# Editing an antibody Fv against an Ammoniphilus DUF2577 protein

Target, the DUF2577 domain-containing protein from Ammoniphilus: MEHQIIDLVTQWMKQQEHRSILISKEEDGDLDQVSLTLEDITLGKLERPDPDGYVSPQSLLFHGQGQVINETSGPLPQDVYEIPLFGTWITQNKGDSFQIRTERGIYTIQPH

Starting Fv, numbered sequentially along its heavy (H:) and light (L:) chains: VH: EVQLQQSGAELVKPGASVKLSCTASGFIFTDYKMHWVKQRPEKGLEWIGRINPESGDTKYDPKFQDKATITADTSSNTAYLQLSSLTSEDTAVYYCAGSKKRIMLYWGQGTTLTVSS VL: DIQMTQSPASLSASVGETVTITCRASGNVKGLVAWYQQKQGKSPQLLVYNVDNLFDGVPSRFSGSGSGTQYSLKINSLQPEDFGSYYCQHNLYLPFTFGGGTKLEIK

This is the structural model for those sequences.
């Protein structure tokens, strides 16, 4: 599933004609947004709470120079935006956007 | 077959500049980032920087920011490393490498640069 | 900047033995770690990427492991062709940085 998500997002990105994207996270009525010029997409490993052979969850990492778009705008720290893939998550290609629904929020990726 | 072919060894005097080349074949040049890596025997491998040939965007390790200039020519599938104001500290083997998804998959054979009076 | 501290700096082992090389990152690199082999007089060659994925053509006696700040490369049943230098590298943030290297001598 995690390997498939990279392929799905990469396929959607190729259809968008440019690398500038907006990533919006909606959680509990809060909206957080980051814009970035996408350079790479990779899978990272999240820390495990239990070392007893528990399969490590992954995160989707968007690499690129960017900006946090909120009341206190500033550069994207270390040029990486992380979407943790905890528990149950679902992807949806909406054409004009790509959505990742997680237990900790809904992420929408769109051209910017 | 993927191949990164680097230019030949250079012997240069301190204070000069040099431009090293790395020509790619066997893959779509603009699909890869091109990196340069310095190796001295006692210092191991040092990442200098990379260029995205599609956009022309470059990134450098800050310690090479004033020493190195990386360029690329998409018409010839060639990346370049220019080193300025050469000193004995620049004596090293220089490698180019091609990356995809941040993984340096393919490496050139290396170019030996000797800076000596 | 993330620093990669690699150990041991040198290692001698016999053909058939199993060895482990370790790498500690100064911060969490989230599994974006690669391992390279460099034989004397040759360029580095990718062995393992993203912790535990073998690059094409790499023998299965090589394996990687780790998470967070600690990573390892294991070589089972050493062969004569395995001698040389080994480097870890993170590729999470720029600049990419390499470990100091491990020189593996057989016999």
């Amino acid at each position: 599933m995690e390997h498939q998500i990279i392929d799905l997002v990469t396929q959607w990105m190729k259809q968008q004609e440019h690398r500038s994207i907006l990533i919006s996270k909606e959680e509990d009525g809060d909206l957080d947004q980051v814009s970035l010029t996408l350079e790479d997409i990779t899978l990272g490993k999240l820390e495990r709470p239990d070392p007893d052979g528990y399969v490590s969850p992954q995160s989707l990492l968007f690499h690129g120079q960017g900006q946090v778009i909120n009341e206190t705008s500033g550069p994207l720290p270390q040029d990486v935006y992380e979407i943790p893939l905890f528990g149950t998550w679902i992807t949806q290609n909406k054409g004009d956007s790509f959505q990742i629904r997680t237990e900790r929020g809904i992420y929408t990726i769109q051209p910017h | 077959e993927v191949q990164l072919q680097q230019s030949g060894a250079e012997l240069v005097k301190p204070g000069a500049s040099v431009k090293l080349s790395c020509t790619a074949s066997g893959f779509i040049f603009t699909d890869y980032k091109m990196h340069w890596v310095k190796q001295r025997p006692e210092k191991g491998l040092e990442w200098i920087g990379r260029i995205n040939p599609e956009s022309g965007d470059t990134k450098y390790d800050p310690k090479f920011q004033d020493k190195a200039t990386i360029t690329a020519d998409t018409s010839s599938n060639t990346a370049y490393l220019q080193l300025s104001s050469l000193t004995s500290e620049d004596t090293a083997v220089y490698y180019c490498a091609g990356s995809k998804k941040r993984i340096m998959l393919y490496w050139g054979q290396g170019t030996t640069l000797t800076v000596s009076s | 900047d993330i620093q990669m501290t690699q150990s041991p700096a040198s290692l001698s082992a016999s053909v058939g033995e199993t060895v482990t090389i370790t790498c500690r990152a100064s911060g969490n690199v989230k599994g974006l770690v690669a391992w390279y082999q460099q034989k004397q007089g040759k360029s580095p060659q990718l062995l393992v990427y993203n912790v535990d994925n073998l690059f094409d053509g790499v023998p299965s006696r090589f394996s990687g492991s780790g998470s967070g700040t600690q990573y390892s490369l294991k070589i089972n049943s050493l062969q004569p062709e395995d001698f040389g230098s080994y480097y870890c590298q993170h590729n999470l943030y720029l600049p990419f940085t390499f470990g100091g290297g491990t020189k593996l001598e057989i016999k």

All structures and outcomes here were computed, and none was measured in an assay.

## Trial 1: H:Asn52 and L:Asp52

Threonine went in place of H:Asn52, which hydrogen-bonded to target Glu39, and tyrosine in place of L:Asp52, which grazed target Lys45. The pair was expected to lower affinity sharply, so the starting design stayed.

The binder shifted: H:Thr52 bonded to target Gln65, L:Tyr52 found no lasting partner, and H:Lys33 and H:Arg102 both lost contacts with target Asp40. Leaving that acidic anchor was probably costly, though either edit could have caused it.

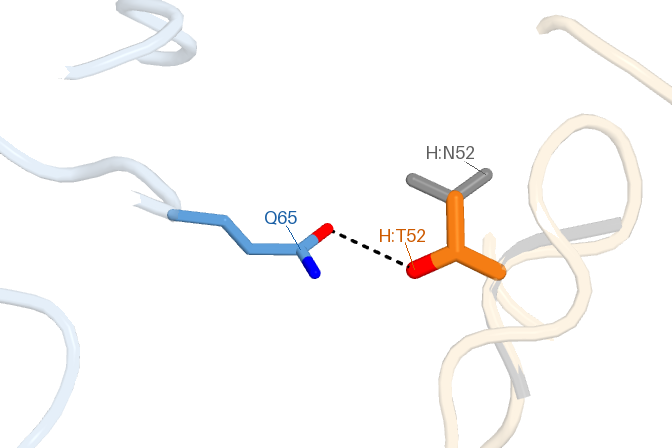
Threonine (orange) in place of H:Asn52 (gray) by target Gln65 (blue), with the old binder overlaid on the new pose. In every panel, a dashed line is a polar contact in that particular model; the text goes by what most predictions agree on, which may be fewer bonds.

## Trial 2: H:Lys101

One change was made: isoleucine in place of H:Lys101, a CDR-H3 residue lightly touching target Ile6, Asp40, Ile41 and Thr42. The predicted outcome was a steep decline in binding, and the edit was dropped.

The model could not place this variant reliably. A branched, wholly nonpolar side chain may be a poor match for this partly polar patch.

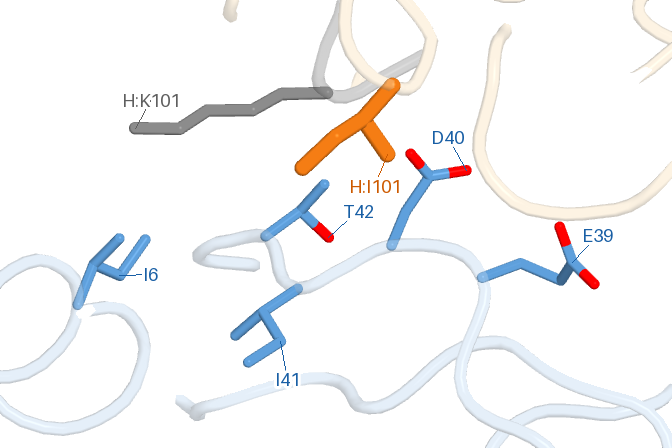
Isoleucine in place of H:Lys101, overlaid on the earlier pose near target Ile6, Asp40 and Ile41.

## Trial 3: H:Asp57 and L:Lys30

This trial put serine in place of H:Asp57, which sat near the like-charged target Glu39, and leucine in place of L:Lys30. That lysine salt-bridged target Glu82, rested on Leu61 and made a backbone-to-backbone hydrogen bond with Lys45. Binding dropped heavily, per the model, and neither edit was kept.

No dependable pose emerged. Leucine cannot form the Glu82 salt bridge, a plausible cost, but the serine may also have hurt.

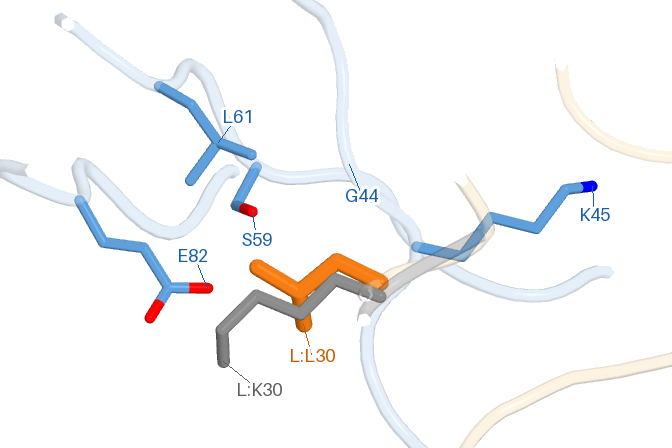
Leucine in place of L:Lys30, overlaid on the earlier pose near target Lys45, Leu61 and Glu82.

## Trial 4: H:Arg102 and L:Leu32

Lysine went in place of H:Arg102, which salt-bridged target Asp40 and lay against Thr42 and His63. Phenylalanine went in place of L:Leu32, which sat on target Thr42 and Leu61. Together they were expected to weaken binding greatly and were discarded.

The complex was too uncertain to read. Lysine keeps the charge but lacks arginine's flat, multiply hydrogen-bonding head, and phenylalanine may have crowded the target's strands.

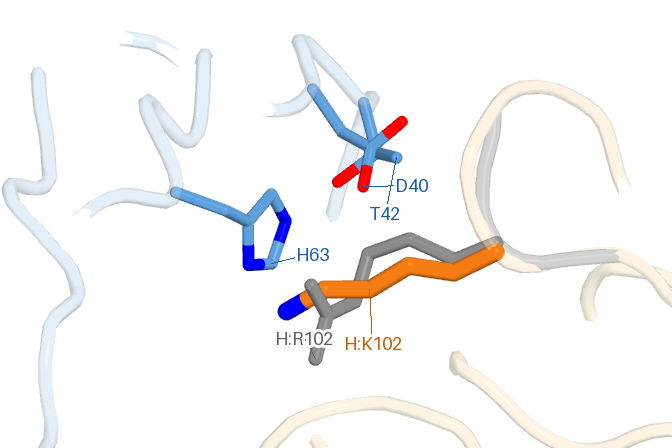
Lysine in place of H:Arg102, overlaid on the earlier pose near target Asp40, Thr42 and His63.

## Trial 5: H:Arg50 and L:Lys30

The edits were leucine in place of H:Arg50, a salt-bridge partner of target Glu39, and histidine in place of L:Lys30, the partner of target Glu82. The computed outcome was a large decline, leaving the starting design ahead.

H:Leu50 made no steady contact, and L:His30 kept only the backbone bond to target Lys45. Losing two salt bridges apparently outweighed new contacts from L:Asp52 to target Lys45 and H:Lys101 to target Ile6.

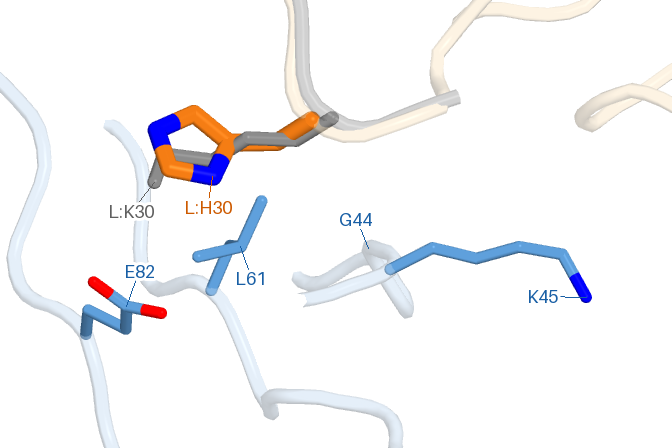
Histidine in place of L:Lys30, with target Lys45, Leu61 and Glu82.

## Trial 6: L:Leu92 and L:Tyr93

In CDR-L3, phenylalanine went in place of L:Leu92, which only brushed target Leu61, His63 and Val80. Methionine went in place of L:Tyr93, which contacted target Val80 and hydrogen-bonded to Gln78. Binding rose, per the model, making this the best design so far.

L:Phe92 settled against target Leu61, Gln78 and Val80, and its backbone bonded to His63. L:Met93 leaned on target Gln78, and H:Lys59 gained a salt bridge to target Glu39. The ring plausibly covered the hydrophobic patch more fully, though the edits were not tested separately.

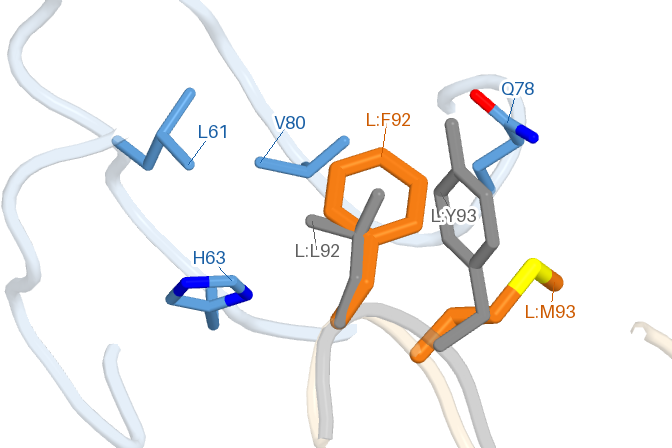
Phenylalanine in place of L:Leu92 and methionine in place of L:Tyr93, with target Leu61, His63, Gln78 and Val80.

## Trial 7: H:Asp57 and L:Asp52

Serine was again put in place of H:Asp57, near target Glu39, now with glutamate in place of L:Asp52, which skimmed target Lys45. The pair was expected to reduce affinity severely, so the trial 6 design stayed.

No trustworthy pose resulted, and the old contacts do not explain why. Both variants with H:Ser57 fared badly, but each carried a second edit.

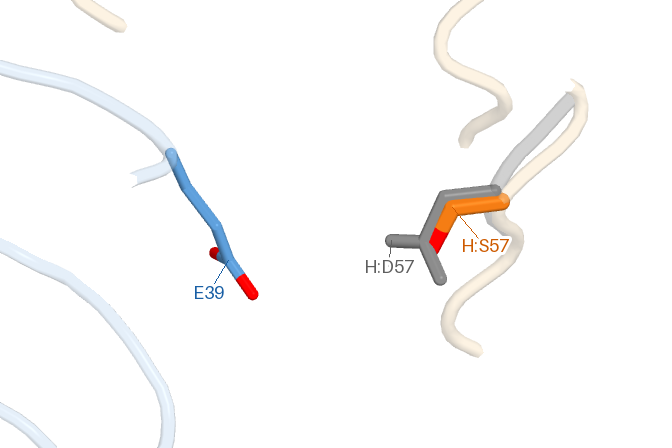
Serine in place of H:Asp57, overlaid on the earlier pose near target Glu39.

## Trial 8: H:Lys101 and L:Phe92

Tyrosine went in place of H:Lys101, loosely touching target Ile6, Asp7 and Asp40 to Thr42. Leucine returned in place of L:Phe92, which covered target Leu61, Gln78 and Val80. The predicted outcome was essentially no change, and the pair was not adopted.

H:Tyr101 lay against target His3 and Ile6 and hydrogen-bonded to Asp7. L:Leu92 kept the backbone bond to target His63 but lost the ring's packing. A gain and a loss may have cancelled.

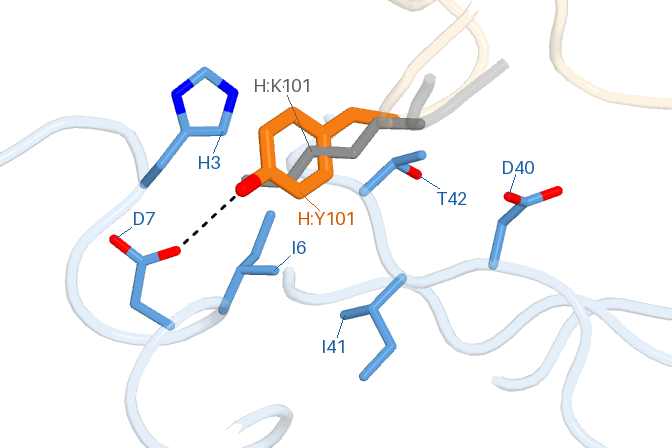
Tyrosine in place of H:Lys101, with target His3, Ile6 and Asp7.

## Trial 9: H:Lys33 and L:Leu94

This trial put glycine in place of H:Lys33, which salt-bridged target Asp40 and bonded to the Glu39 backbone, and threonine in place of L:Leu94, which grazed target Glu39. Binding fell steeply, per the model, and both were set aside.

Neither new residue held a contact. The binder moved, and L:Phe92 lost target Leu61 and His63. Removing the lysine's anchor seems the likelier cause.

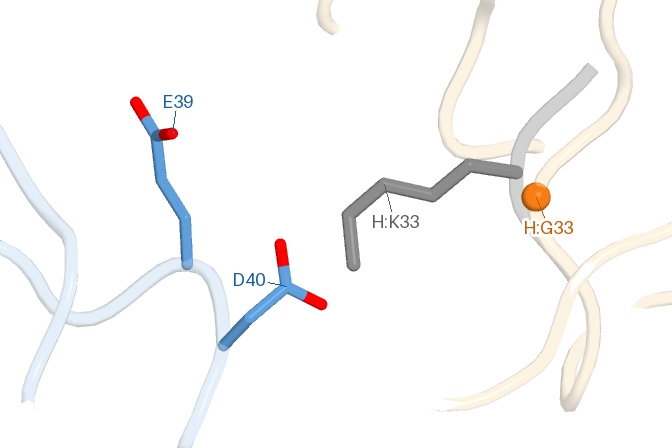
Glycine in place of H:Lys33, with target Glu39 and Asp40.

## Trial 10: H:Arg102

The only edit was phenylalanine in place of H:Arg102, which spanned target Asp40, Thr42 and His63. It was expected to lower affinity drastically and was not kept.

The model found no convincing placement. Phenylalanine offers a flat surface but no charge or hydrogen-bond donor for target Asp40, suggesting that packing alone was insufficient here.

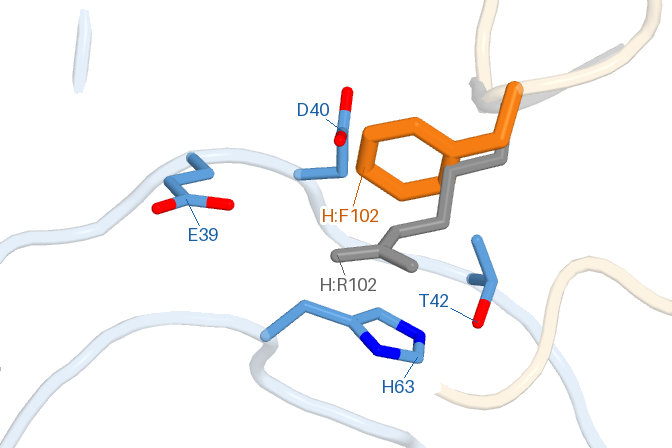
Phenylalanine in place of H:Arg102, overlaid on the earlier pose near target Asp40, Thr42 and His63.

## Trial 11: L:Leu32 and L:Met93

Proline went in place of L:Leu32, which rested on target Leu61, and phenylalanine in place of L:Met93, which rested on target Gln78. The modelled outcome was a major decline, so both were dropped.

The pose was unreliable. Proline removes a backbone NH and could have distorted CDR-L1, although the phenylalanine's share is unknown.

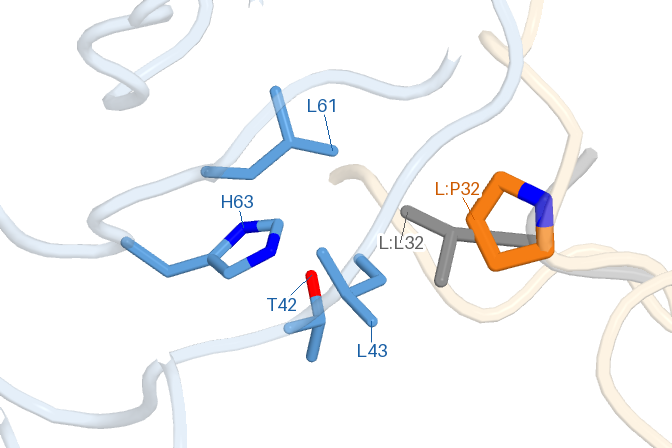
Proline in place of L:Leu32, overlaid on the earlier pose near target Thr42 and Leu61.

## Trial 12: H:Asp57 and L:Phe92

The edits were glutamate in place of H:Asp57, near target Glu39, and glycine in place of L:Phe92, on target Leu61, Gln78 and Val80. Binding dropped, per the model, and the trial 6 design remained the best so far.

H:Glu57 reached a salt bridge with target Arg19, while L:Gly92 merely brushed target His63. Uncovering the hydrophobic patch probably cost more than the bridge returned.

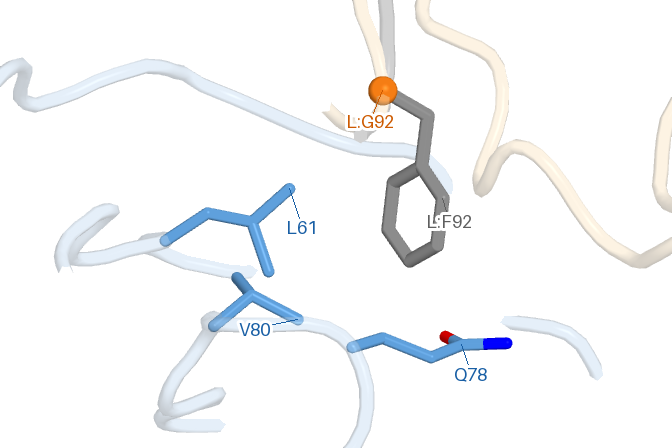
Glycine in place of L:Phe92, with target Leu61, Gln78 and Val80.

## Trial 13: L:Gly31

Serine went in place of L:Gly31, which lightly touched target Lys45. This was expected to lower affinity, so the glycine stayed.

L:Ser31 pressed against target Lys45, and L:Val51 lost its contact with that residue. The added side chain may have displaced a more useful contact or strained a loop suited to glycine.

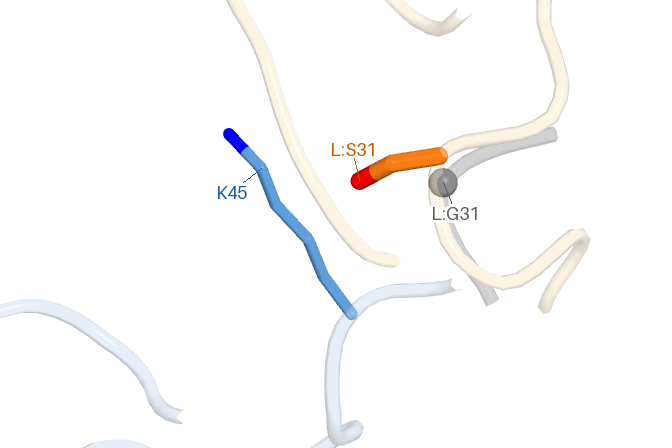
Serine in place of L:Gly31, with target Lys45.

## Trial 14: H:Lys33

One change was made: tyrosine in place of H:Lys33, which held target Asp40 and the Glu39 backbone. The predicted outcome was a large loss of binding, and the lysine was retained.

H:Tyr33 hardly reached target Glu39, and H:Lys59 lost its bridge to that residue. Neither a large neutral ring nor the earlier glycine replaced the lysine's bonds, which points to a need for positive charge.

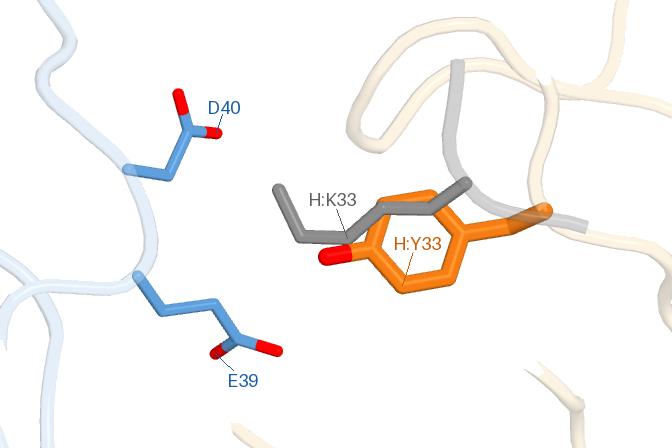
Tyrosine in place of H:Lys33, with target Glu39 and Asp40.

## Trial 15: H:Lys33 and L:Leu32

This trial put histidine in place of H:Lys33, the partner of target Glu39 and Asp40, and tyrosine in place of L:Leu32, on target Leu61. Binding fell sharply, per the model, and neither was carried forward.

The binder could not be positioned with confidence. Histidine is shorter than lysine and mostly neutral, so it probably could not hold target Asp40. The tyrosine may have added crowding.

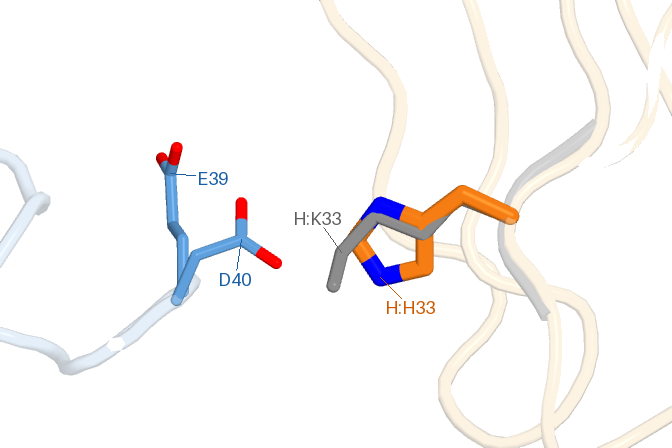
Histidine in place of H:Lys33, overlaid on the earlier pose near target Glu39 and Asp40.

## Trial 16: H:Asn52 and L:Leu94

Aspartate went in place of H:Asn52, which by now had no steady contact, and tyrosine in place of L:Leu94, which grazed target Glu39. The pair was expected to raise affinity and became the best design so far.

L:Tyr94 lay against target Glu39 and hydrogen-bonded to it, while H:Asp52 had no stable partner. H:Lys59 lost its bridge to that glutamate and H:Lys33 its bond to the backbone, but H:Asp57 no longer sat close to it. The tyrosine's reach and hydroxyl offer a plausible explanation, though its effect was not isolated.

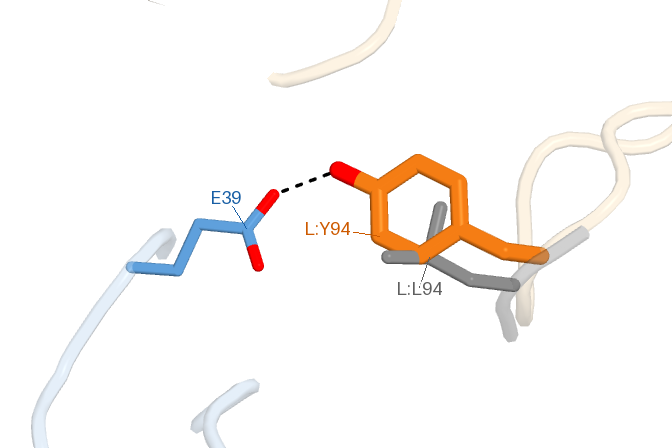
Tyrosine in place of L:Leu94, with target Glu39.

## Trial 17: H:Lys101

The edit was histidine in place of H:Lys101, still only brushing target Ile6 and Asp40 to Thr42. The predicted outcome was an improvement, and it was kept.

H:His101 nestled against target Ile6 and Thr10 and hydrogen-bonded to the Ile41 backbone. H:Asp31 gained a salt bridge to target Lys14, and H:Lys33 regained its backbone bond to target Glu39, though H:Asp57 again sat near that acid. A polar ring seems to suit this junction of helix and strand: histidine and tyrosine could both pack and hydrogen-bond, whereas isoleucine's side chain could only pack.

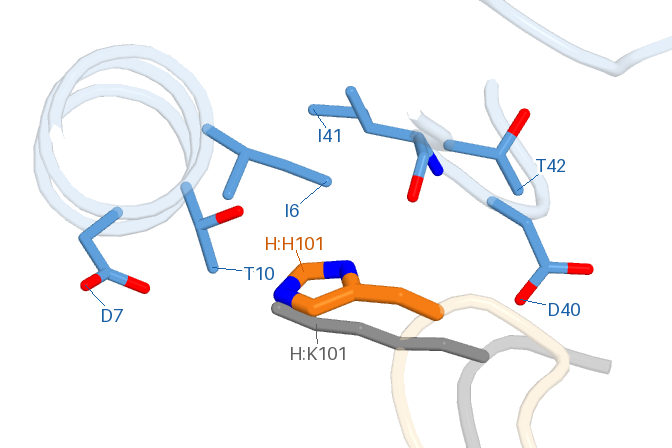
Histidine in place of H:Lys101, with target Ile6, Thr10 and Ile41.

## What this target wants from a binder

The best design overall came from trial 17 and was predicted to bind far better than the start. It carried H:Asp52, H:His101, L:Phe92, L:Met93 and L:Tyr94.

Final sequence: VH: EVQLQQSGAELVKPGASVKLSCTASGFIFTDYKMHWVKQRPEKGLEWIGRIDPESGDTKYDPKFQDKATITADTSSNTAYLQLSSLTSEDTAVYYCAGSKHRIMLYWGQGTTLTVSS VL: DIQMTQSPASLSASVGETVTITCRASGNVKGLVAWYQQKQGKSPQLLVYNVDNLFDGVPSRFSGSGSGTQYSLKINSLQPEDFGSYYCQHNFMYPFTFGGGTKLEIK

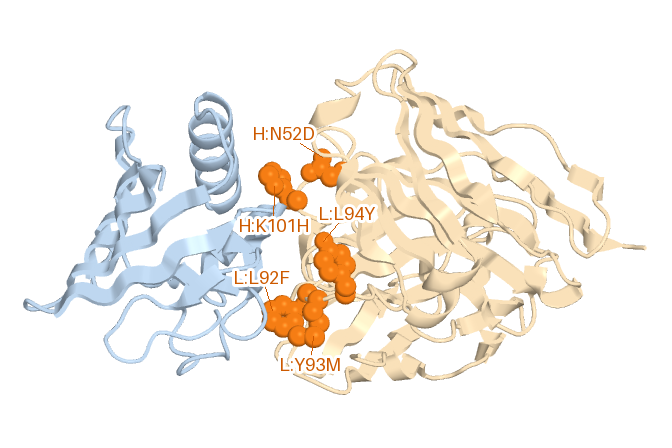
The whole final complex, with the target pale blue, the binder pale orange and side chains differing from the start as orange spheres.

The predictions favored positive charge facing the target's acids: H:Lys33 and H:Arg102 at Asp40, H:Arg50 and H:Lys59 at Glu39, and L:Lys30 at Glu82. The evidence was clearest for H:Lys33 and H:Arg102, where single edits were very costly. Binder acids met the target's basic residues in the final model, with H:Asp31 at Lys14, H:Asp52 and H:Glu54 at Arg19, and L:Asp52 at Lys45.

They also favored rings at three loosely filled spots: H:His101 between the target's helix and strand, and, with less certain credit, L:Phe92 over target Val80 and L:Tyr94 at target Glu39.

They disfavored neutralizing the basic anchors, putting isoleucine at H:101 and adding serine at L:31. Rings or proline at L:32, serine at H:57 and glycine at L:92 also look risky, though each appeared only in paired edits.